Fitting an antibody to a Variovorax biotin/lipoyl attachment domain

This site poses a mixed chemical problem. A loop rich in glutamate lies beside small hydrophobic patches and exposed backbone, so a binder has to cover nonpolar surface while leaving charged and polar groups either paired or in water. The target is a biotin/lipoyl attachment domain-containing protein from Variovorax, and the binder is an antibody Fv.

Target sequence: MQDIALRTPQLAAWLAGTDIGLLELRTPEGTLRLGRQGDEIIELPDEEAEPELLVIHAPSVGVFLHSHPLAAAPLVRIGEHVEAGQTVGLLKIGPLLLPVTAPQAGIVDGVHAADGLAVGFGTPLVGVHPL

Starting design: VH: EVQLLESGGGLVQPGGSLRLSCAASGFTVSSASMSWVRQAPGKGLEWVSSIYRSKSYIYYADSVKGRFTISRDNSKNTLYLQMNSLRAEDTAVYYCARPVVIRYRFLHGIGVWGQGTTVTVSS VL: QAVLTQPASLSASPGASASLTCTLRSGFDVDVYVIYWYQQKPGSPPQYLLRYNSDSYKQQGSGVPSRFSGSKDASANAGILLISGLQSEDEADYYCMIYYGMRHVFGGGTKLTVL

Co-folded model of the target and the binder:
Amino acid sequence: MQDIALRTPQLAAWLAGTDIGLLELRTPEGTLRLGRQGDEIIELPDEEAEPELLVIHAPSVGVFLHSHPLAAAPLVRIGEHVEAGQTVGLLKIGPLLLPVTAPQAGIVDGVHAADGLAVGFGTPLVGVHPL
Amino acid sequence: EVQLLESGGGLVQPGGSLRLSCAASGFTVSSASMSWVRQAPGKGLEWVSSIYRSKSYIYYADSVKGRFTISRDNSKNTLYLQMNSLRAEDTAVYYCARPVVIRYRFLHGIGVWGQGTTVTVSS
Amino acid sequence: QAVLTQPASLSASPGASASLTCTLRSGFDVDVYVIYWYQQKPGSPPQYLLRYNSDSYKQQGSGVPSRFSGSKDASANAGILLISGLQSEDEADYYCMIYYGMRHVFGGGTKLTVL
Repeated sequence: MQDIALRTPQLAAWLAGTDIGLLELRTPEGTLRLGRQGDEIIELPDEEAEPELLVIHAPSVGVFLHSHPLAAAPLVRIGEHVEAGQTVGLLKIGPLLLPVTAPQAGIVDGVHAADGLAVGFGTPLVGVHPL
Repeated sequence: EVQLLESGGGLVQPGGSLRLSCAASGFTVSSASMSWVRQAPGKGLEWVSSIYRSKSYIYYADSVKGRFTISRDNSKNTLYLQMNSLRAEDTAVYYCARPVVIRYRFLHGIGVWGQGTTVTVSS
Repeated sequence: QAVLTQPASLSASPGASASLTCTLRSGFDVDVYVIYWYQQKPGSPPQYLLRYNSDSYKQQGSGVPSRFSGSKDASANAGILLISGLQSEDEADYYCMIYYGMRHVFGGGTKLTVL
């Protein structure tokens, strides 16, 4: 690991002088990945690691809704970009209709509860892949 | 090349226990969500359990909840399924599984399957 | 009540097309879910074929021939696996799956016979 870390600046300088978009060096101590982001060479994370998941869980018992009762279309679909604070579903708790919101911007990658499903605290509702 | 190799299946009496192992190569089990899926003789596929990389979330099918425990040992690059209080309906081929990966992206669907290990629960 | 329903069997002639359906239960809108498809031949583990959400959000498995394709029929609330130019090696069991509730939910499977 230390030998790879000492070589990183030299490899980045070399890579900057080429048209190569990605350098991957695999050693017994680990994998070094250098990639191009704009004009800079940056160290990339392990590309085989599953990205961090953001799962929005039900904050209480209720009925999960994919759409507002007065609307025809779902609030989100898989693959849609959402902003922080954007409503991605609703939770009906008796007479109350509370928004389920995205805590940060990202791409919706899962809808984990069916429309009209009775849910409890901690039930996964919507998954978002952060940007 | 990514490979998954299951072992630990066998014949066991009802109420007994088995531990299944899934040795992974070509990737690190700590870097991906992992699943067990089973198939009873002549029947379809039934998801059993998943362990997620993110915060190590763990989920079980209702039919096995409280009896089966999924775990992993990152030092051995191995996924486990501890099966307790086995029943005749647990008789199946058990597959170890990993998500679809395309161009360095993990998708939620299952993409790589092991060859399976057979568990038979009978008197 | 099953979340995904597939017909138990389907037969078609070599060279023809087969359209395999995966119908979602009431409460599941097919437009919300990515439909994953798997092929399983006797004595073998399943193999990933493809996934389909929309024409702009789909993916073919490695080495899967282009004659396999996915679509959705919103009026039937169903995912569709289309196999064109059927060959004898396409005779297999086919499963659909959705990722739902942090879980993998499979259909019951369709046995495709090529006569």

Numbering runs sequentially along each chain and follows no antibody scheme. Every structure and every change in binding described here comes from computation, with nothing measured at the bench.

At the start, the heavy chain meets the target's acidic loop, from Glu48 to Leu53, and reaches target Asp109. The light chain lies against target Pro74, Ile78, Gly79 and the stretch from Val111 to Ala114. Each mutant makes one swap in the baseline, meaning the best design so far, and is compared with it.

1. Glycine in place of heavy-chain Phe106 removes a CDR-H3 ring that rests on target Glu48, Ala49, Glu50 and Pro51. The swap weakens predicted binding. The mutant cannot be placed on the target with confidence, so its contacts are unknown. The large nonpolar ring probably supplies packing that glycine, with no side chain, cannot.

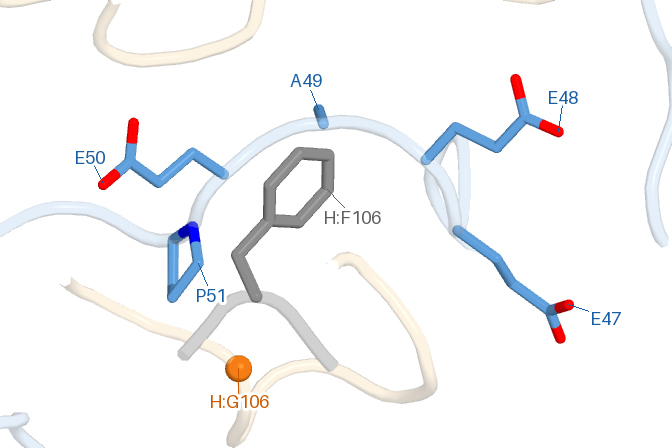
Glycine in place of heavy-chain Phe106, overlaid on the baseline pose, with the old side chain gray, the new residue orange and target Glu47 to Pro51 blue. Only one of the repeated predictions is pictured each time, with dashes for its possible hydrogen bonds; the text follows the consensus of the predictions, so the two can differ.

2. Alanine in place of heavy-chain Tyr57 shortens a CDR-H2 residue that only grazes target Val55 and His57. In the prediction, this seems to hurt binding. No reliable arrangement of the complex emerges. Such faint contacts hardly explain the loss, though the ring may help shape its own loop.

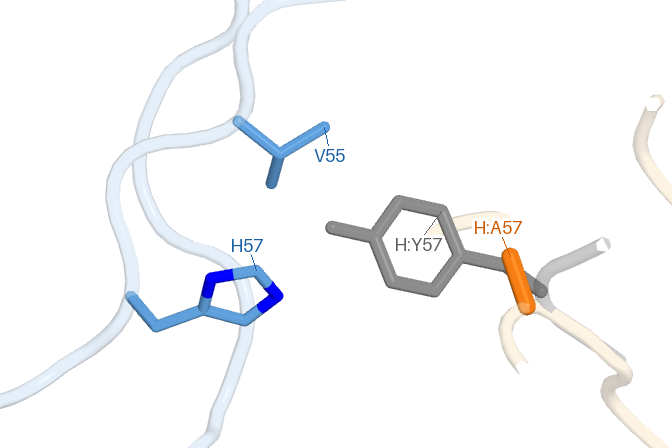
Alanine in place of heavy-chain Tyr57, overlaid on the baseline pose near target Val55 and His57.

3. Arginine in place of heavy-chain Val100 puts a long, positive side chain at a CDR-H3 position with no consistent target contact. The computed verdict is beneficial, and this mutant becomes the baseline. Arg100 lies against target Glu47 and forms a salt bridge with it. Heavy-chain Arg98 also pairs with that glutamate, and heavy-chain Val101 meets target Glu48 and Glu50, while heavy-chain Ser31 loses its hold on the loop. Matching the loop's negative charge is the likely benefit.

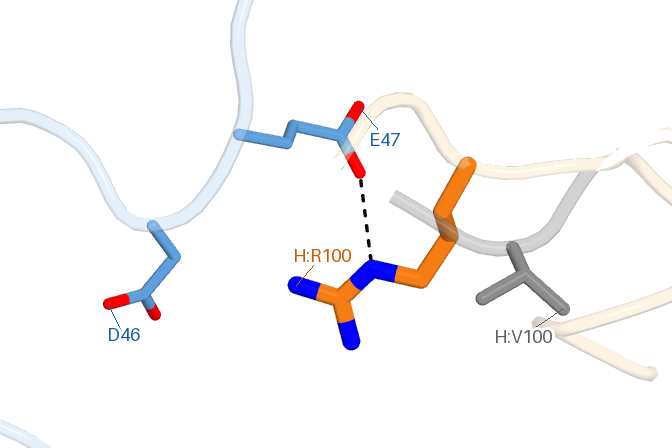
Arginine in place of heavy-chain Val100, in the new pose beside target Asp46 and Glu47.

4. Asparagine in place of light-chain Gly27 adds a side chain where the CDR-L1 backbone hydrogen-bonds to the backbone of target Asp115. The mutant is predicted to engage the target about as tightly as the baseline does, and the swap is not kept. Asn27 only brushes target Ala114 and Asp115, and light-chain contacts with target Val111 and Ile78 lapse. These losses apparently cost little here.

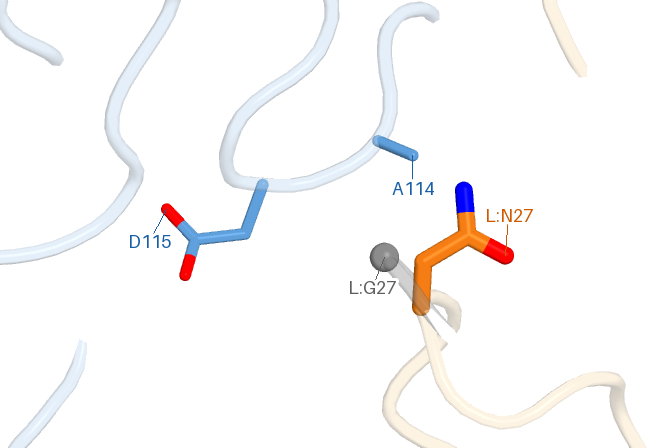
Asparagine in place of light-chain Gly27, near target Ala114 and Asp115.

5. Lysine in place of heavy-chain Tyr57 exchanges a ring, which now leans on target Leu53, for a flexible, charged chain. Predicted affinity declines sharply. The mutant's position on the target is uncertain. Since both alanine and lysine fall short, this spot plausibly needs a broad ring beside the target's nonpolar side chains.

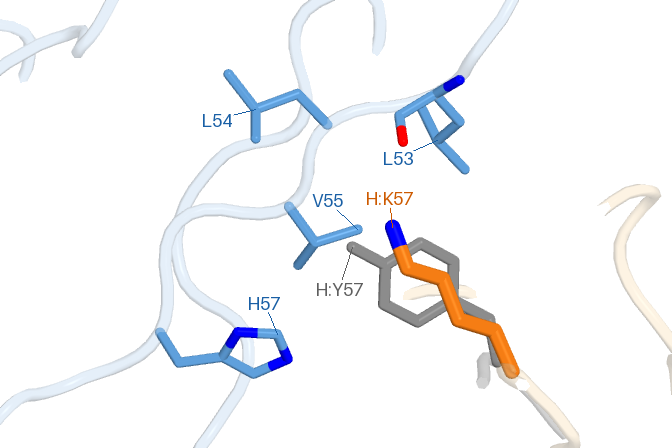
Lysine in place of heavy-chain Tyr57, overlaid on the baseline pose near target Leu53, Val55 and His57.

6. Serine in place of light-chain Met102 alters a CDR-L3 residue that nestles among target Leu53, Val55, His112 and Pro124, with its backbone hydrogen-bonded to His112. In the calculation, this mutant underperforms the baseline by a wide margin. It yields no trustworthy pose. Serine is probably too short and polar to cover the patch that methionine's pliable, hydrophobic chain fits.

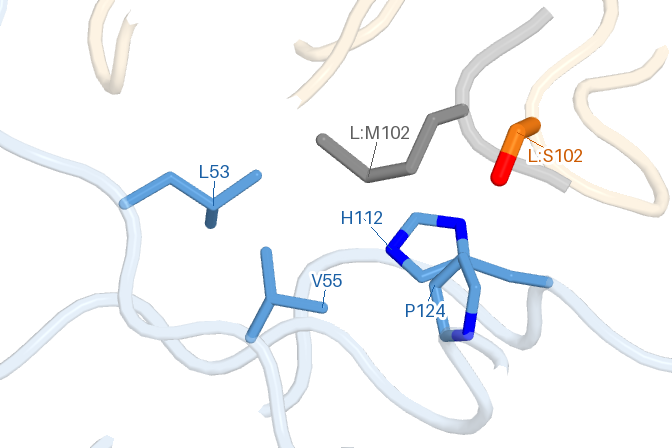
Serine in place of light-chain Met102, with target Leu53, Val55, His112 and Pro124.

7. Aspartate in place of light-chain Tyr57 puts a small acid in CDR-L2, where the ring sits against target Gly79. The swap greatly strengthens predicted binding and is carried forward. Asp57 itself scarcely reaches Gly79. However, light-chain Val32 gains a backbone hydrogen bond with target Ile78, and light-chain Tyr33 settles on Ile78 and bonds to the backbone of target Val111. Removing bulk may let CDR-L1 seat more closely, although one swap cannot separate size from charge.

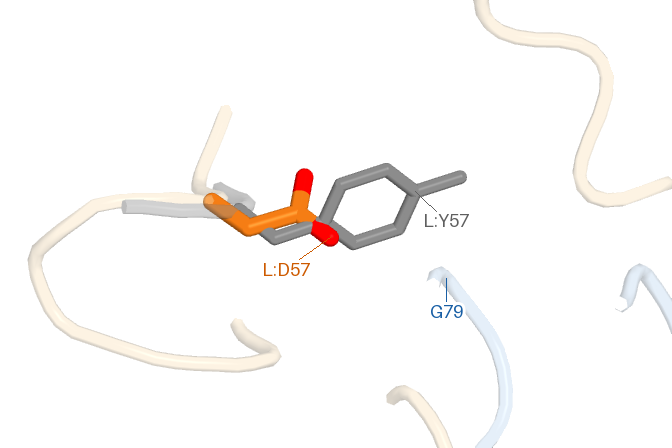
Aspartate in place of light-chain Tyr57, in the new pose beside target Gly79.

8. Glutamine in place of light-chain Tyr100 changes a CDR-L3 residue that covers target His112, Ala113 and Ala114 and hydrogen-bonds to the Ala114 backbone. This seems to help modelled binding, and the swap joins the baseline. Gln100 lies against target His112 and bonds to its backbone. Heavy-chain Leu107 gains contact with target Ile78 and Gly79, while heavy-chain Ser54 loses its bond to target Leu53. A slender amide may suit this exposed backbone better than a rigid ring.

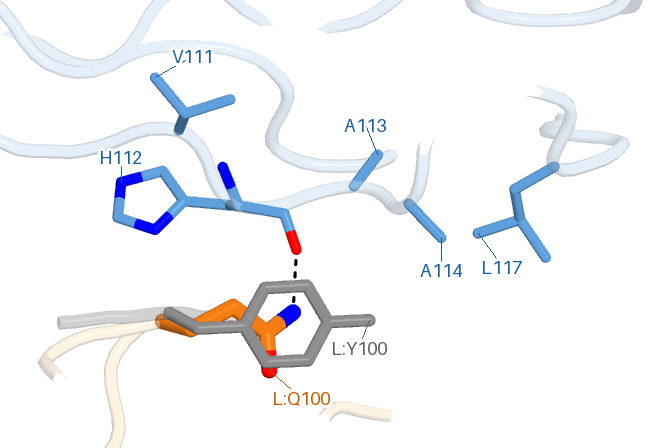
Glutamine in place of light-chain Tyr100, with target Val111 to Ala114 and Leu117.

9. Serine in place of heavy-chain Val101 introduces a hydroxyl where valine touches target Glu48. The computed verdict is strongly detrimental. Ser101 hydrogen-bonds to target Glu43, but the antibody shifts, separating heavy-chain Ser33 from target Glu50 and heavy-chain Tyr52 from target Leu53. Valine's branched, nonpolar shape may keep CDR-H3 in register, a role that new polar contacts apparently do not replace.

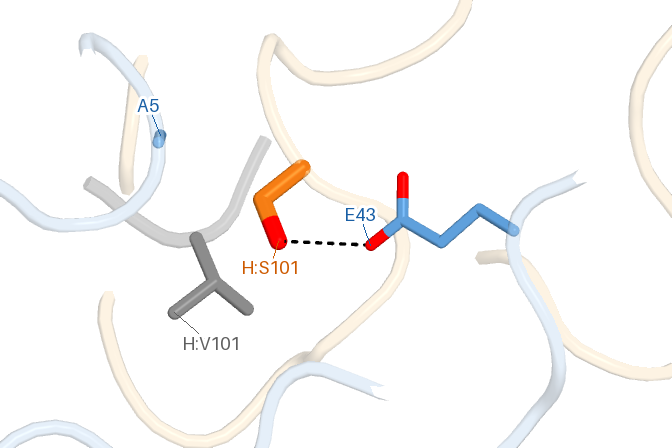
Serine in place of heavy-chain Val101, in the new pose near target Ala5 and Glu43.

10. Histidine in place of light-chain Tyr99 puts a smaller, more polar ring where tyrosine spans target Asp109, Gly110 and His112. The mutant is expected to engage the target far less tightly than the baseline does. His99 finds no lasting contact, and the antibody moves so that the heavy chain's N-terminus meets target Arg36 to Gly38, giving up contacts with target Glu50 and Leu53. Tyrosine's reach probably helps set the overall orientation.

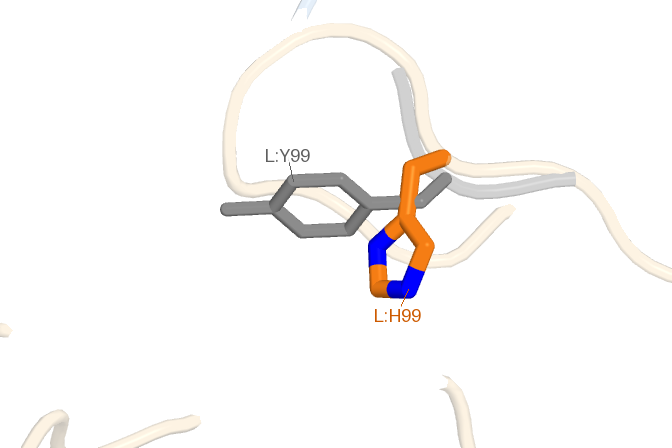
Histidine in place of light-chain Tyr99, in the new pose, with no target residue near enough to draw.

11. Aspartate in place of light-chain Tyr33 replaces a ring that lies on target Ile78 and Val111 and bonds to the Val111 backbone. Computed affinity declines steeply. Asp33 has no stable partner on the target, the pose changes, and heavy-chain bonds to target Gly79 and His129 disappear. A short carboxylate is likely a poor match for these hydrophobic side chains, even though the same exchange is favored at light-chain position 57.

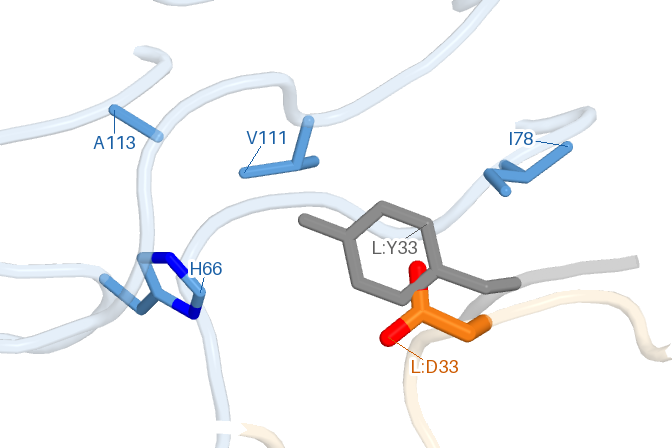
Aspartate in place of light-chain Tyr33, with target His66, Ile78, Val111 and Ala113.

12. Glutamate in place of heavy-chain Val101 brings a negative charge to the position touching target Glu48. The mutant is predicted to underperform the baseline. Glu101 holds no regular contact, and the antibody shifts, breaking the hydrogen bonds from heavy-chain Ser33 and Arg53 to target Glu50. Charge repulsion may contribute, but neutral serine fares worse still, so losing valine's nonpolar shape is the likelier common cause.

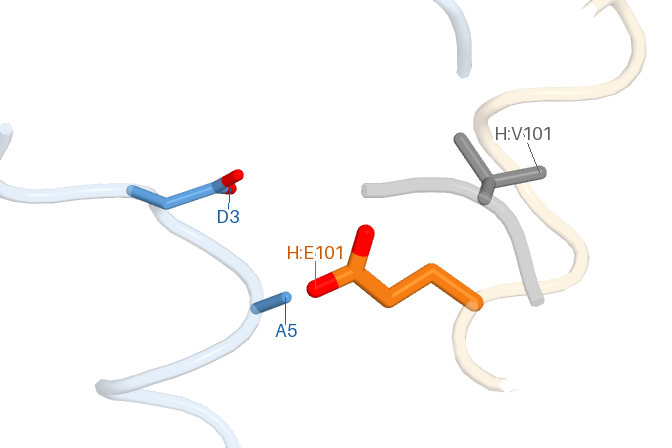
Glutamate in place of heavy-chain Val101, in the new pose near target Asp3 and Ala5.

13. Aspartate in place of light-chain Phe28 substitutes an acid for the CDR-L1 ring resting on target Ala114. The swap greatly weakens predicted binding. Asp28 hardly meets Ala114, and heavy-chain Arg105 and Leu107 lose their contacts around target Ile78 and Gly79, although heavy-chain Ser54 gains some on the acidic loop. The ring may both cover alanine's methyl group and support its own loop.

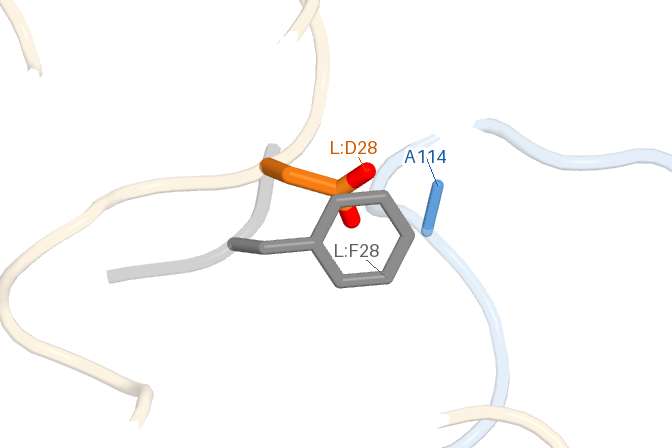
Aspartate in place of light-chain Phe28, beside target Ala114.

14. Leucine in place of heavy-chain His108 puts a hydrocarbon where histidine touches and hydrogen-bonds to target Asp109. This seems to hurt predicted binding badly. Leu108 only skims target Glu50 and Asp109, the antibody repositions, and heavy-chain Leu107 leaves target Ile78 and Gly79. The carboxylate probably needs a hydrogen-bond donor, which leucine's side chain lacks.

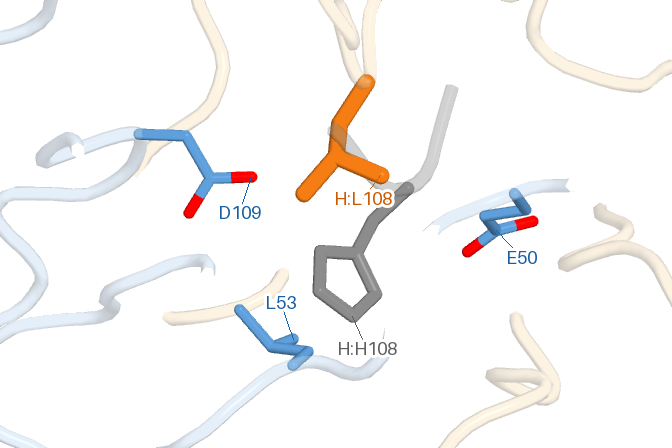
Leucine in place of heavy-chain His108, with target Glu50, Leu53 and Asp109.

15. Histidine in place of heavy-chain Phe106 changes the ring of a residue that now rests on target Glu50 and Pro51 and bonds through its backbone to target His129. The modelled verdict is severely detrimental. His106 makes only glancing contact with target Gly79, and neighboring heavy-chain Leu107 loses its packing on target Ile78 and Gly79. Aromaticity alone seems insufficient, which points to phenylalanine's size and hydrophobicity.

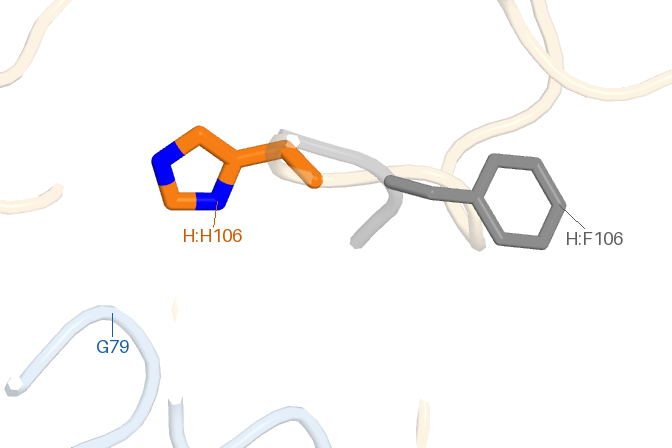
Histidine in place of heavy-chain Phe106, in the new pose near target Gly79.

16. Glycine in place of heavy-chain Ser31 removes the side chain of a CDR-H1 residue that now only grazes target Glu50. The mutant is predicted to engage the target about as tightly as the baseline, which stays unchanged. Gly31 grazes the same glutamate. Elsewhere, contacts form with target Glu52 and Arg77 and one with target Val55 fades. Serine's hydroxyl probably contributes little in this pose.

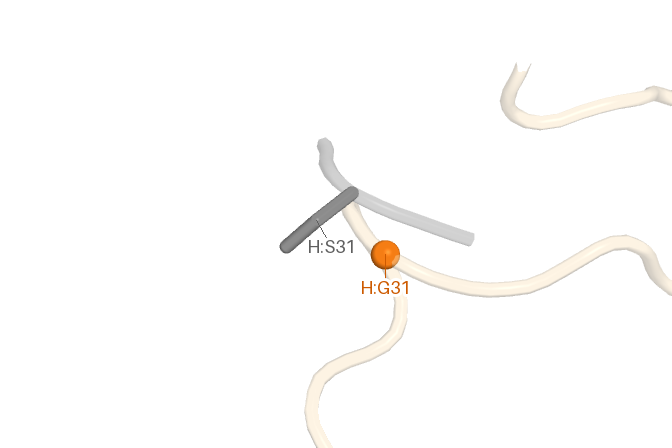
Glycine in place of heavy-chain Ser31, with no target residue close enough to show.

17. Glycine in place of heavy-chain Phe106 repeats the first swap on the current baseline, where phenylalanine contacts target Glu50, Pro51 and His129. In the prediction, the mutant falls far below the baseline. Again no dependable pose emerges. The penalty is larger than before, suggesting that this interface relies more heavily on the ring, though glycine may also loosen the loop.

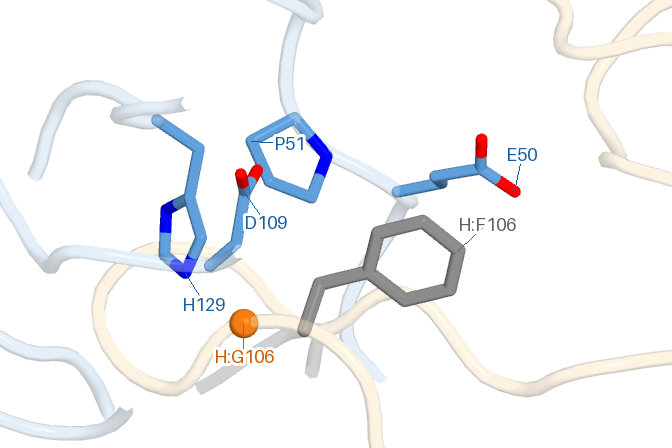
Glycine in place of heavy-chain Phe106, overlaid on the baseline pose with target Glu50, Pro51, Asp109 and His129.

The best design overall is mutant 8, which carries arginine in place of heavy-chain Val100, aspartate in place of light-chain Tyr57 and glutamine in place of light-chain Tyr100. Its predicted binding ranks far above that of the start, and its interface is modelled with confidence.

Final design: VH: EVQLLESGGGLVQPGGSLRLSCAASGFTVSSASMSWVRQAPGKGLEWVSSIYRSKSYIYYADSVKGRFTISRDNSKNTLYLQMNSLRAEDTAVYYCARPRVIRYRFLHGIGVWGQGTTVTVSS VL: QAVLTQPASLSASPGASASLTCTLRSGFDVDVYVIYWYQQKPGSPPQYLLRYNSDSDKQQGSGVPSRFSGSKDASANAGILLISGLQSEDEADYYCMIYQGMRHVFGGGTKLTVL

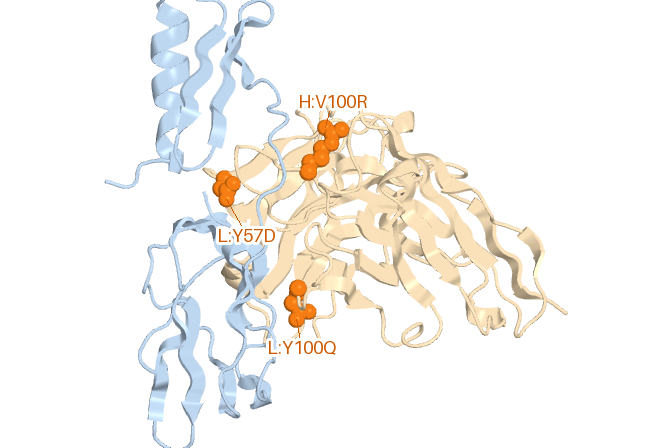
The whole final complex, with the target pale blue, the antibody pale orange and the side chains that differ from the start as orange spheres.

On the heavy chain, the predictions favor nonpolar packing even along the acidic loop: Phe106 on target Glu50 and Pro51, Val101 on target Glu48, and Tyr57 on target Leu53 and Val55. They also favor a hydrogen-bonding side chain, His108, facing target Asp109. Arginine is preferred to valine at heavy-chain position 100, but its salt bridge to target Glu47 does not persist in the final model, so its lasting role may be general charge attraction or loop positioning.

On the light chain, the predictions favor large rings, with Phe28 on target Ala114, Tyr33 on target Ile78 and Val111, and Tyr99 across target Asp109, Gly110 and His112. Around target His112 they prefer the long, hydrophobic Met102 and the amide of Gln100. Beside target Gly79, a small aspartate at light-chain position 57 does much better than tyrosine.

The swaps to avoid, by these predictions, are those that make the favored packing residues smaller or more polar, or that leave target Asp109 without its donor. Their effects often spread to distant contacts. Light-chain Gly27 and heavy-chain Ser31 each tolerate the one swap tried, with no predicted gain.